# Fitting a helical minibinder to a Rav1 domain protein

The target is a eukaryotic protein annotated as containing the C-terminal domain of the RAVE complex protein Rav1. The sequence used here may be a single domain of it.

Target sequence: MESQRKSVRETLIQSVGFCPKDAIGWLYAARGYYKIKDYHSCVECVAPALRNEKTRREAQHLLAFSLMHTNQTEAAAGAFFKSVSLGNDTDWQPLVELFLEHPKLRLT

The site lies near the end of this chain. The target's helices supply the hydrophobic F81, V84, W92, L95, V96, F99 and L100, along with the polar S85, D89 and Q93. Its loops add G87, L105, R106 and L107.

The binder is an 88-residue minibinder that meets the site with helices 1 and 3.

Starting binder sequence: MERLARLLEEYISRLGLVLKNPKSNQAQADEAERLLQEFSGRAARTAAEIGAEVQSGQERDELKALVHRIDRFMAWVRRQVAIPRALN

Modelled complex:
């Protein structure tokens, strides 16, 4: 039987070895998608991880970088600002870089 | 609150340029410190003006959070200029 084409997202989840069931599982899926540079799928995985206090800090970091890599510049800047607010102080570097490239950005 | 956010945006850009343009470690640190002192004075004045205008606990909490972010930004900048760069 020819297997049906799986969605790209489903295939990548399987290739990174996790089937997400909770916020930690979704965080691991987001890490996997980020590592293979599937930033759109990474963004889809972070929502459950953002709702949980234990995974929120890293999920916000991954979200911000994935938005940057997909050229969603205003959303990325907001996500980096939330990321530094959660204690990801190294994310000041990419936020500063976005402002250098896009000086009309606004912090919200 | 807008005034303080706009001030942070200005100094993110100005200090970003200092951090991006390599000079001797001391020259970069000296210019960054000059801008940080300037920013600190302007931010404190602006925060005091906003504090005199706020009328709710929520606005006060928002002001405190933004002031905290500014302090963390300045500390982050100081750490960047303290890191030695390899000689050419």
């Amino acid at each position: 039987m020819e297997s049906q084409r799986k969605s790209v997202r489903e295939t990548l989840i399987q290739s990174v070895g996790f089937c997400p069931k909770d916020a930690i599982g979704w965080l691991y899926a987001a890490r996997g998608y980020y590592k293979i540079k599937d930033y759109h799928s990474c963004v889809e995985c972070v929502a459950p991880a953002l709702r949980n206090e234990k995974t929120r800090r890293e999920a916000q970091h991954l979200l911000a970088f994935s938005l940057m890599h997909t050229n969603q510049t205003e959303a990325a800047a907001g996500a980096f600002f939330k990321s530094v607010s959660l204690g990801n102080d190294t994310d000041w570097q990419p936020l500063v870089e976005l402002f250098l490239e896009h000086p009309k950005l606004r912090l919200t | 609150m807008e005034r303080l956010a706009r001030l942070l945006e200005e100094y993110i850009s100005r200090l970003g340029l200092v951090l991006k343009n390599p000079k001797s470690n001391q020259a970069q640190a000296d210019e960054a410190e000059r801008l940080l002192q300037e920013f600190s004075g302007r931010a404190a004045r602006t925060a005091a003006e906003i504090g005199a205008e706020v009328q709710s606990g929520q606005e006060r909490d928002e002001l405190k959070a933004l002031v905290h972010r500014i302090d963390r930004f300045m500390a982050w900048v100081r750490r960047q200029v303290a890191i030695p760069r390899a000689l050419n």

Every structure and binding outcome here comes from prediction, and none has been measured. Each design applies one or more substitutions to the template, the best binder so far, and is ranked against it.

## The R106 loop and the W92 patch

What does R6A do in binder helix 1?

Result: The design is less likely to bind, by the model. The binder's R6 rests against the target's R106 even though both are positively charged. Alanine removes that pairing of like charges but keeps no lasting contact with the target. The packing of a long side chain may be worth more here than the repulsion costs, and the starting binder remains the template.

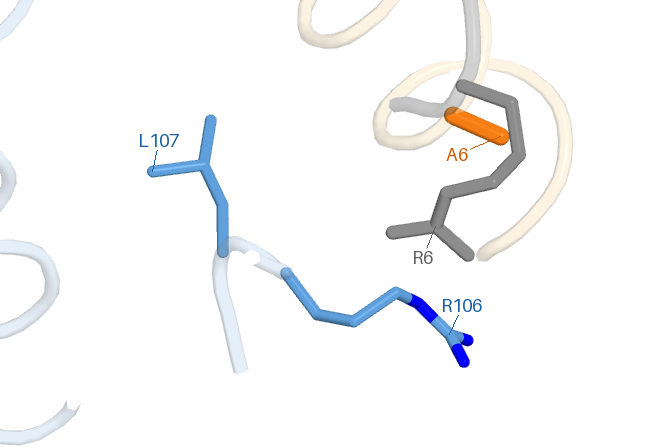
R6A beside target R106 and L107, with the old side chain in gray, the new one in orange and target residues in blue. Throughout, dashed lines are the polar contacts of just the one model drawn; the text goes by what most predictions agree on, which may be fewer bonds.

How does F73W fare in binder helix 3?

Result: The model finds this design far less likely to bind. The binder's F73 lies against target W92, and with tryptophan in its place there is no reliable prediction of how the chains meet. The larger ring may not fit the space, though there are no new contacts to confirm that. F73 stays.

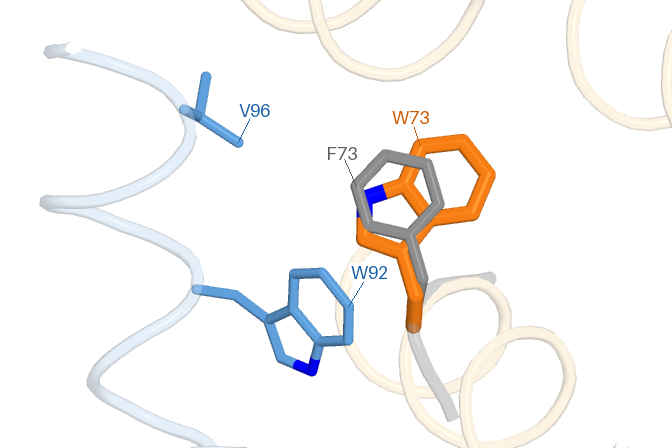
F73W laid onto the template's pose, with target W92 and V96.

What happens with E9Q in helix 1?

Result: Binding is less likely, by the model. The binder's E9 packs against target F99, R106 and L107, forms a salt bridge with R106 and hydrogen-bonds to the L107 backbone. Glutamine keeps the packing and that hydrogen bond, and adds another to the backbone of target L105. Being neutral, it loses the salt bridge, which suggests that the charge matters more than the added bond. The template keeps E9.

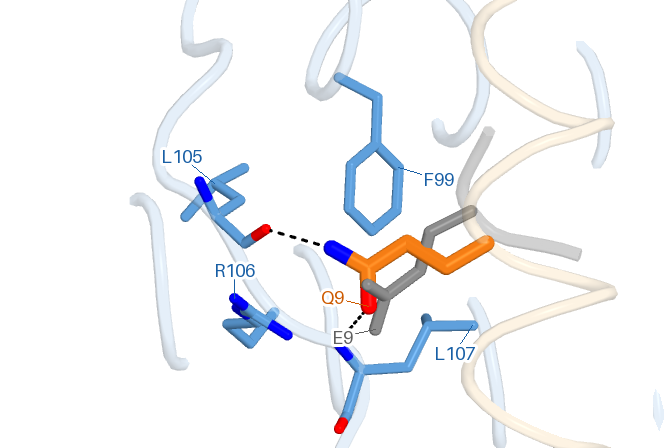
E9Q among target F99, L105, R106 and L107.

What about E9K/R72A, in helices 1 and 3?

Result: This pair makes the design far less likely to bind in the model, and neither substitution is kept. In the template, binder E9 pairs with target R106, and binder R72 with target D89. Lysine reverses the first charge and alanine removes the second, and the binder can no longer be placed with confidence. Losing the salt bridges is a plausible cause, but the blame cannot be divided between the substitutions.

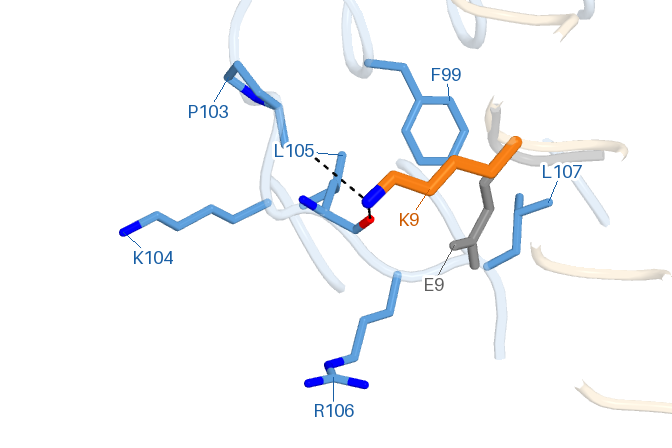
E9K with target F99 and the stretch from P103 to L107.

How does the binder respond to A5I in helix 1?

Result: By the model, it is far more likely to bind, and this design becomes the template. Alanine and isoleucine at binder position 5 both only graze target L107, and the binder's L8 loses its packing against that residue. A larger hydrophobic side chain might shelter the edge of the interface, but the contacts do not explain a gain of this size.

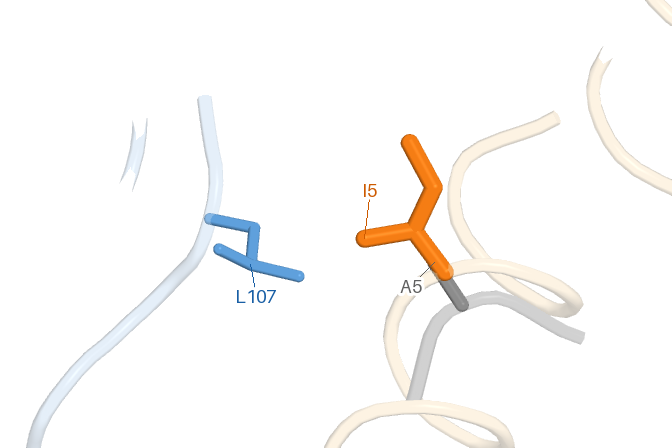
A5I next to target L107.

## Around D89, F81 and L100, and the scaffold behind

What does Q37E do in binder helix 2?

Result: The modelled likelihood of binding is about the same. Neither glutamine nor glutamate holds a contact with the target from this position, so the new negative charge has no partner across the interface. The template stays as it is.

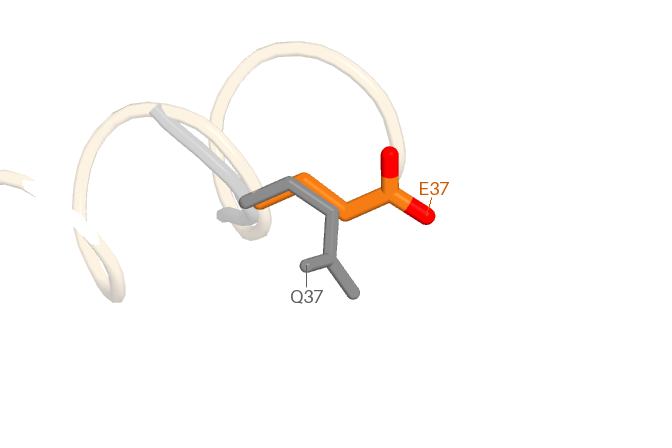
Q37E, with no target residue close enough to draw.

How does R72Y fare in helix 3?

Result: The model rates the design less likely to bind. The binder's R72 forms a salt bridge with target D89, whereas tyrosine only brushes target W92. The uncharged ring apparently finds too little packing to repay the lost charge pair, so R72 is retained.

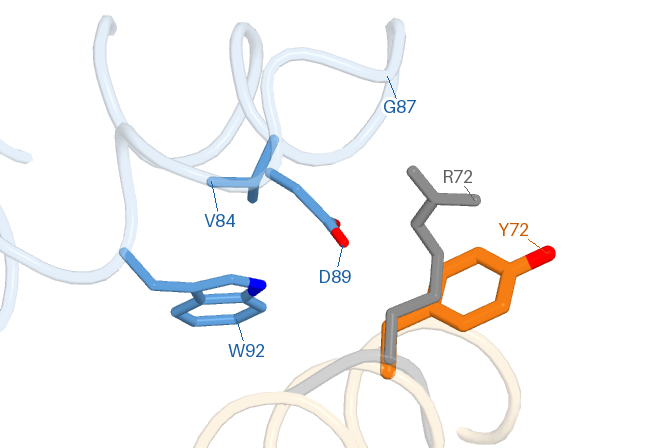
R72Y with target V84, G87, D89 and W92.

What comes of K20I/R69T, in helices 1 and 3?

Result: The design is more likely to bind, by the model, and both substitutions join A5I in the template. At binder position 20, isoleucine packs against target L100 as lysine did, but without a charge beside that hydrophobic residue. The binder's R69 lay across target F81, V84, S85 and W92, and the shorter threonine keeps F81 and W92. Nearby, binder R72 gains a hydrogen bond to the backbone of target G87. Compact, uncharged side chains may suit these surfaces better, though neither substitution is tested alone.

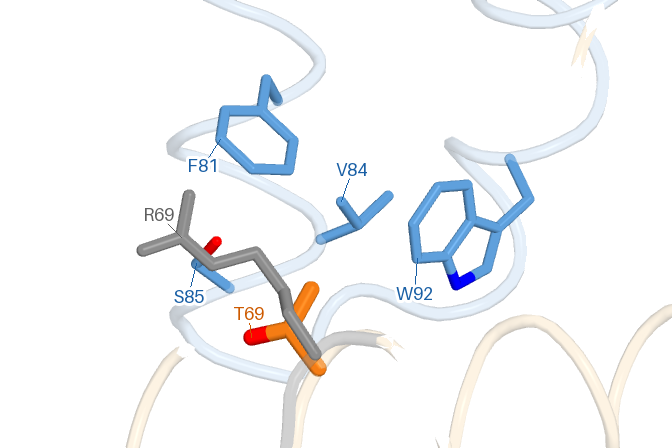
R69T against target F81, V84, S85 and W92.

What is the effect of R3K/G51A, in helices 1 and 2?

Result: The model sees little difference in the chance of binding. R3K preserves a positive charge, and G51A brings in a residue that generally favors helices. Neither binder position engages the target before or after, and the pair is not carried forward.

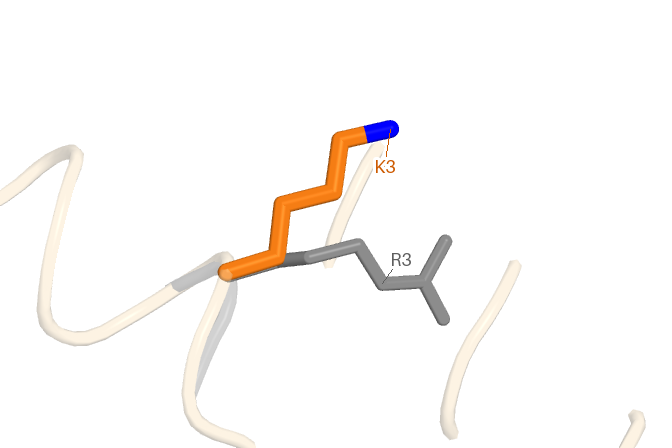
R3K, with no target residue within drawing range.

Where does I20L/F73L, in helices 1 and 3, leave the binder?

Result: It is less likely to bind, according to the model, so the template keeps I20 and F73. The binder's L20 still meets target L100, and its L73 still meets target W92, so the contact partners do not explain the drop. Leucine may match W92 less well than a flat aromatic ring does, but the altered branching at position 20 could also contribute.

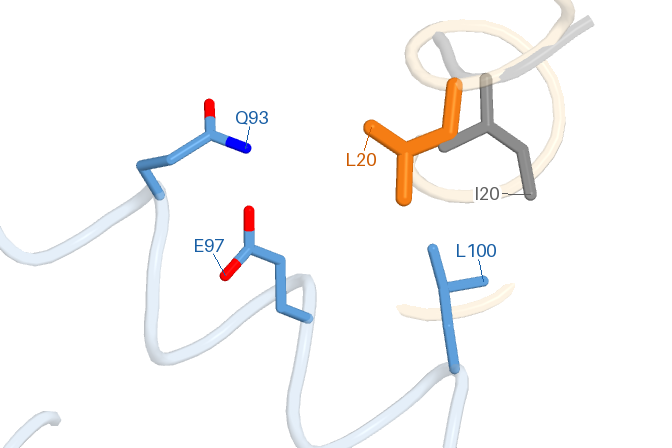
I20L near target Q93, E97 and L100.

What does L8S/F73H do in the same two helices?

Result: Predicted binding becomes far less likely. In the template, binder L8 covers target F81 and binder F73 sits against target W92. With serine and histidine, the model reaches no trustworthy arrangement of the complex. Both substitutions put more polar groups where hydrophobic ones met aromatic rings, so either or both could be responsible. Neither is kept.

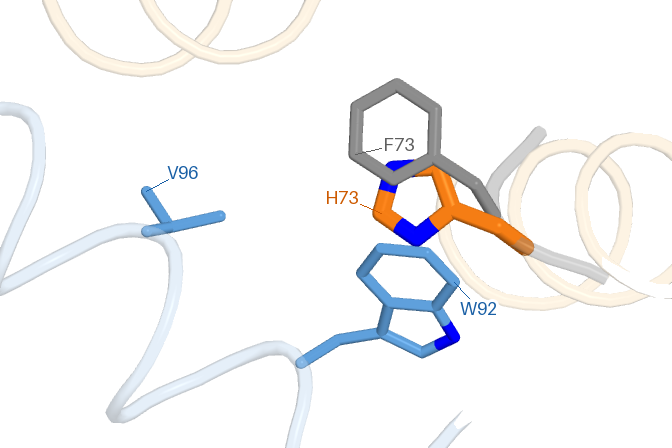
F73H laid onto the template's pose, beside target W92 and V96.

## The face of helix 1 and the positions beyond it

How does R6E/S13N fare in helix 1?

Result: By the model, the design is about as likely to bind as the template, which stays in place. In this template, binder R6 packs against target R106 and hydrogen-bonds to the L107 backbone. Glutamate exchanges those contacts for a salt bridge with R106. The binder's S13 only skims target F99 and L100, while asparagine bonds to the backbone of target P103. Elsewhere, binder R79 loses its salt bridge with target D89, so gains and losses may cancel.

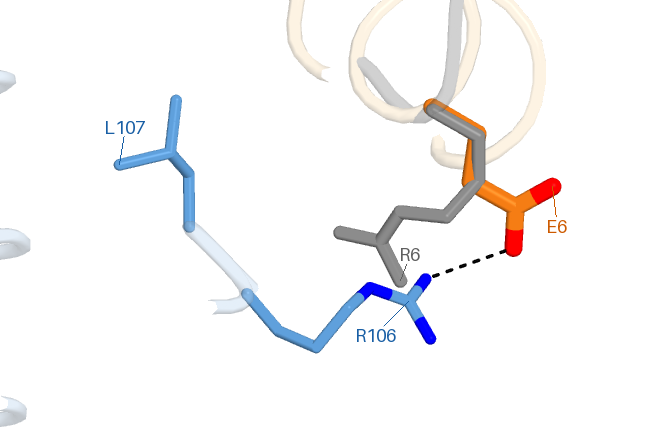
R6E from the R6E/S13N design, with target R106 and L107.

What happens with E9P in helix 1?

Result: The design is far less likely to bind in the model, and E9 stays. Proline still touches target F99 and L107, but loses the contact with R106 and the hydrogen bond to the L107 backbone. Binder R6 no longer holds its charge near target R106, and binder R79 loses its bridge to target D89. Proline lacks a backbone amide hydrogen, so it may distort the helix as well as removing the charge.

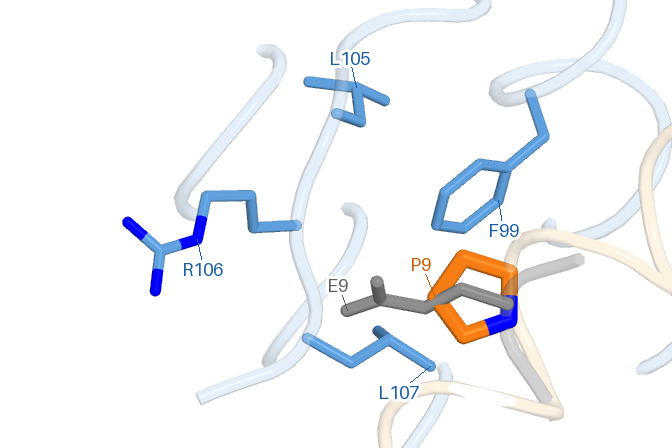
E9P with target F99, L105, R106 and L107.

What about Q26K/Q58E, in helices 2 and 3?

Result: The predicted chance of binding hardly moves. These binder glutamines make no stable contact with the target, and neither do their charged replacements. The template is unchanged.

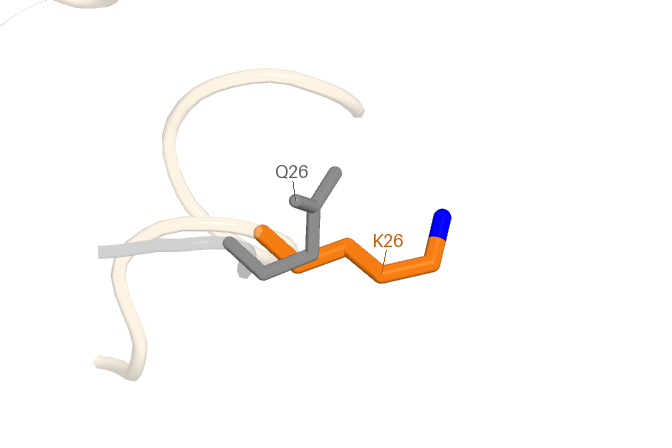
Q26K, with no target residue near enough to show.

What comes of R6E/F39L, in helices 1 and 2?

Result: The model puts this design roughly level with the template, and it is not adopted. Binder E6 again replaces arginine's contacts with a salt bridge to target R106, while binder position 39 stays out of the interface. The binder's I5 picks up packing against target T108, and its R72 shifts its backbone hydrogen bonding from target G87 to V84 and S85. New contacts do not necessarily make binding more likely.

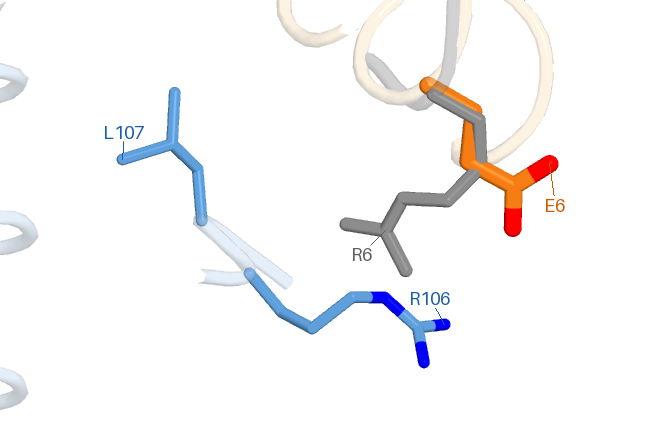
R6E from the R6E/F39L design, beside target R106 and L107.

How does R6E/D71E, in helices 1 and 3, compare?

Result: Binding is about equally likely, by the model, and the template stands. Binder E6 forms the same bridge to target R106, and D71E lengthens an acidic binder side chain that has no steady partner on the target. With each of its companion substitutions, turning the like-charge pair into a salt bridge brings no clear benefit.

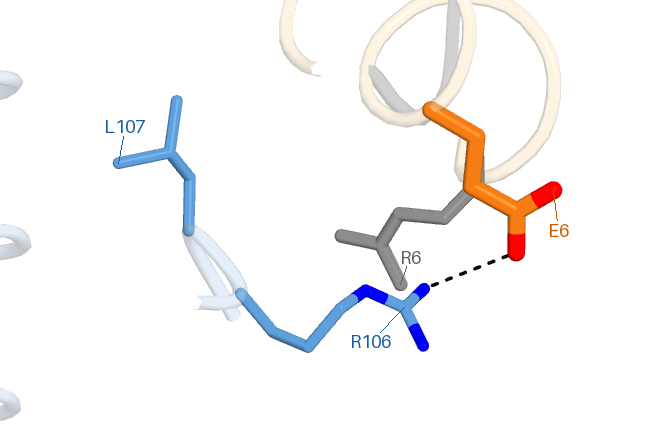
R6E from the R6E/D71E design, near target R106 and L107.

What does R6M do in helix 1?

Result: The modelled likelihood of binding is essentially unchanged, so R6 stays. Methionine keeps the packing against target R106 but gives up the hydrogen bond to the L107 backbone, and binder E2 gains a salt bridge with R106. Arginine, glutamate and methionine all reach that target residue, whereas alanine does not. Reach may therefore matter more than charge, although alanine was tested on an earlier template.

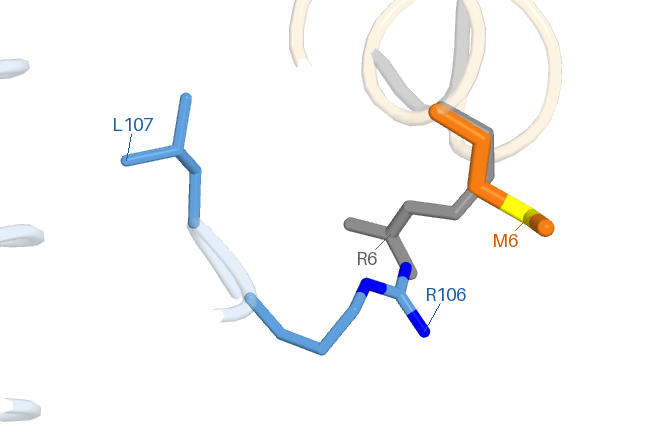
R6M with target R106 and L107.

What is the effect of G16Y in helix 1?

Result: The binder is less likely to bind, by the model, and G16 is retained. Glycine makes only slight contact with target V96 and L100. Tyrosine packs against target V96, E97 and L100 and hydrogen-bonds to Q93, but the binder's L17 loses its packing against L100. The bulky ring may gain its contacts by disturbing a neighbor's fit.

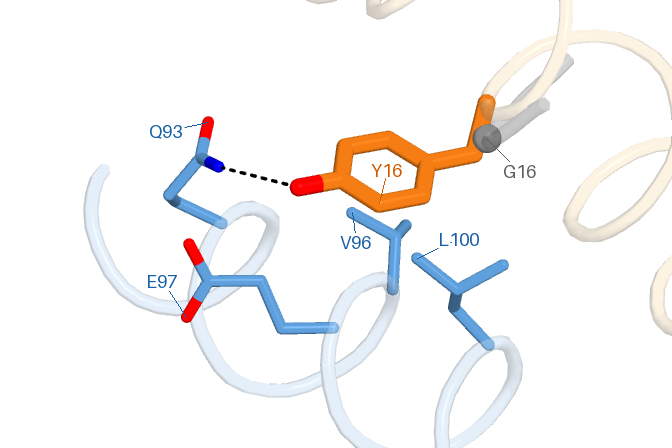
G16Y among target Q93, V96, E97 and L100.

## The whole interface

The best design of the series carries A5I/K20I/R69T. By the model, it is far more likely to bind than the starting binder, and its interface is predicted with confidence.

Final binder sequence: MERLIRLLEEYISRLGLVLINPKSNQAQADEAERLLQEFSGRAARTAAEIGAEVQSGQERDELKALVHTIDRFMAWVRRQVAIPRALN

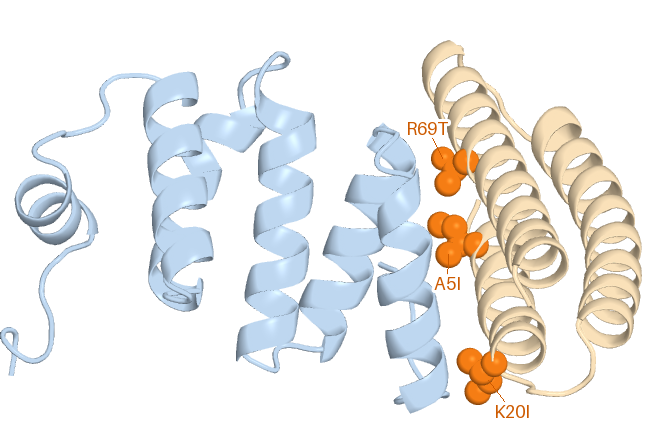
The whole final complex, with the target in pale blue, the binder in pale orange and the side chains that differ from the start as orange spheres.

The predictions favor a hydrophobic center with charge pairs at its edges. On binder helix 1, L8 meets target F81, I12 meets V96 and F99, and L17 and I20 meet L100. On binder helix 3, T69, F73 and W76 gather around target W92. Phenylalanine is the best supported choice at binder position 73, and I20 and T69 are favored as a pair. Isoleucine is strongly preferred to alanine at binder position 5, for reasons the contacts leave unclear. The roles of binder I12, L17 and W76 rest on modelled contacts alone.

At the edges, the predictions favor glutamate at binder position 9, facing target R106, and arginine at binder position 72, facing target D89 alongside binder R79. Binder position 6 appears to accept a positive, negative or neutral side chain, provided it reaches target R106.

In the binder, the model argues against removing the charges at positions 9 and 72, placing proline at 9, shortening 6 to alanine, and adding bulk with tyrosine at 16 or tryptophan at 73. It also disfavors making positions 8 and 73 polar together, or changing both 20 and 73 to leucine. The substitutions tried away from the interface make little predicted difference.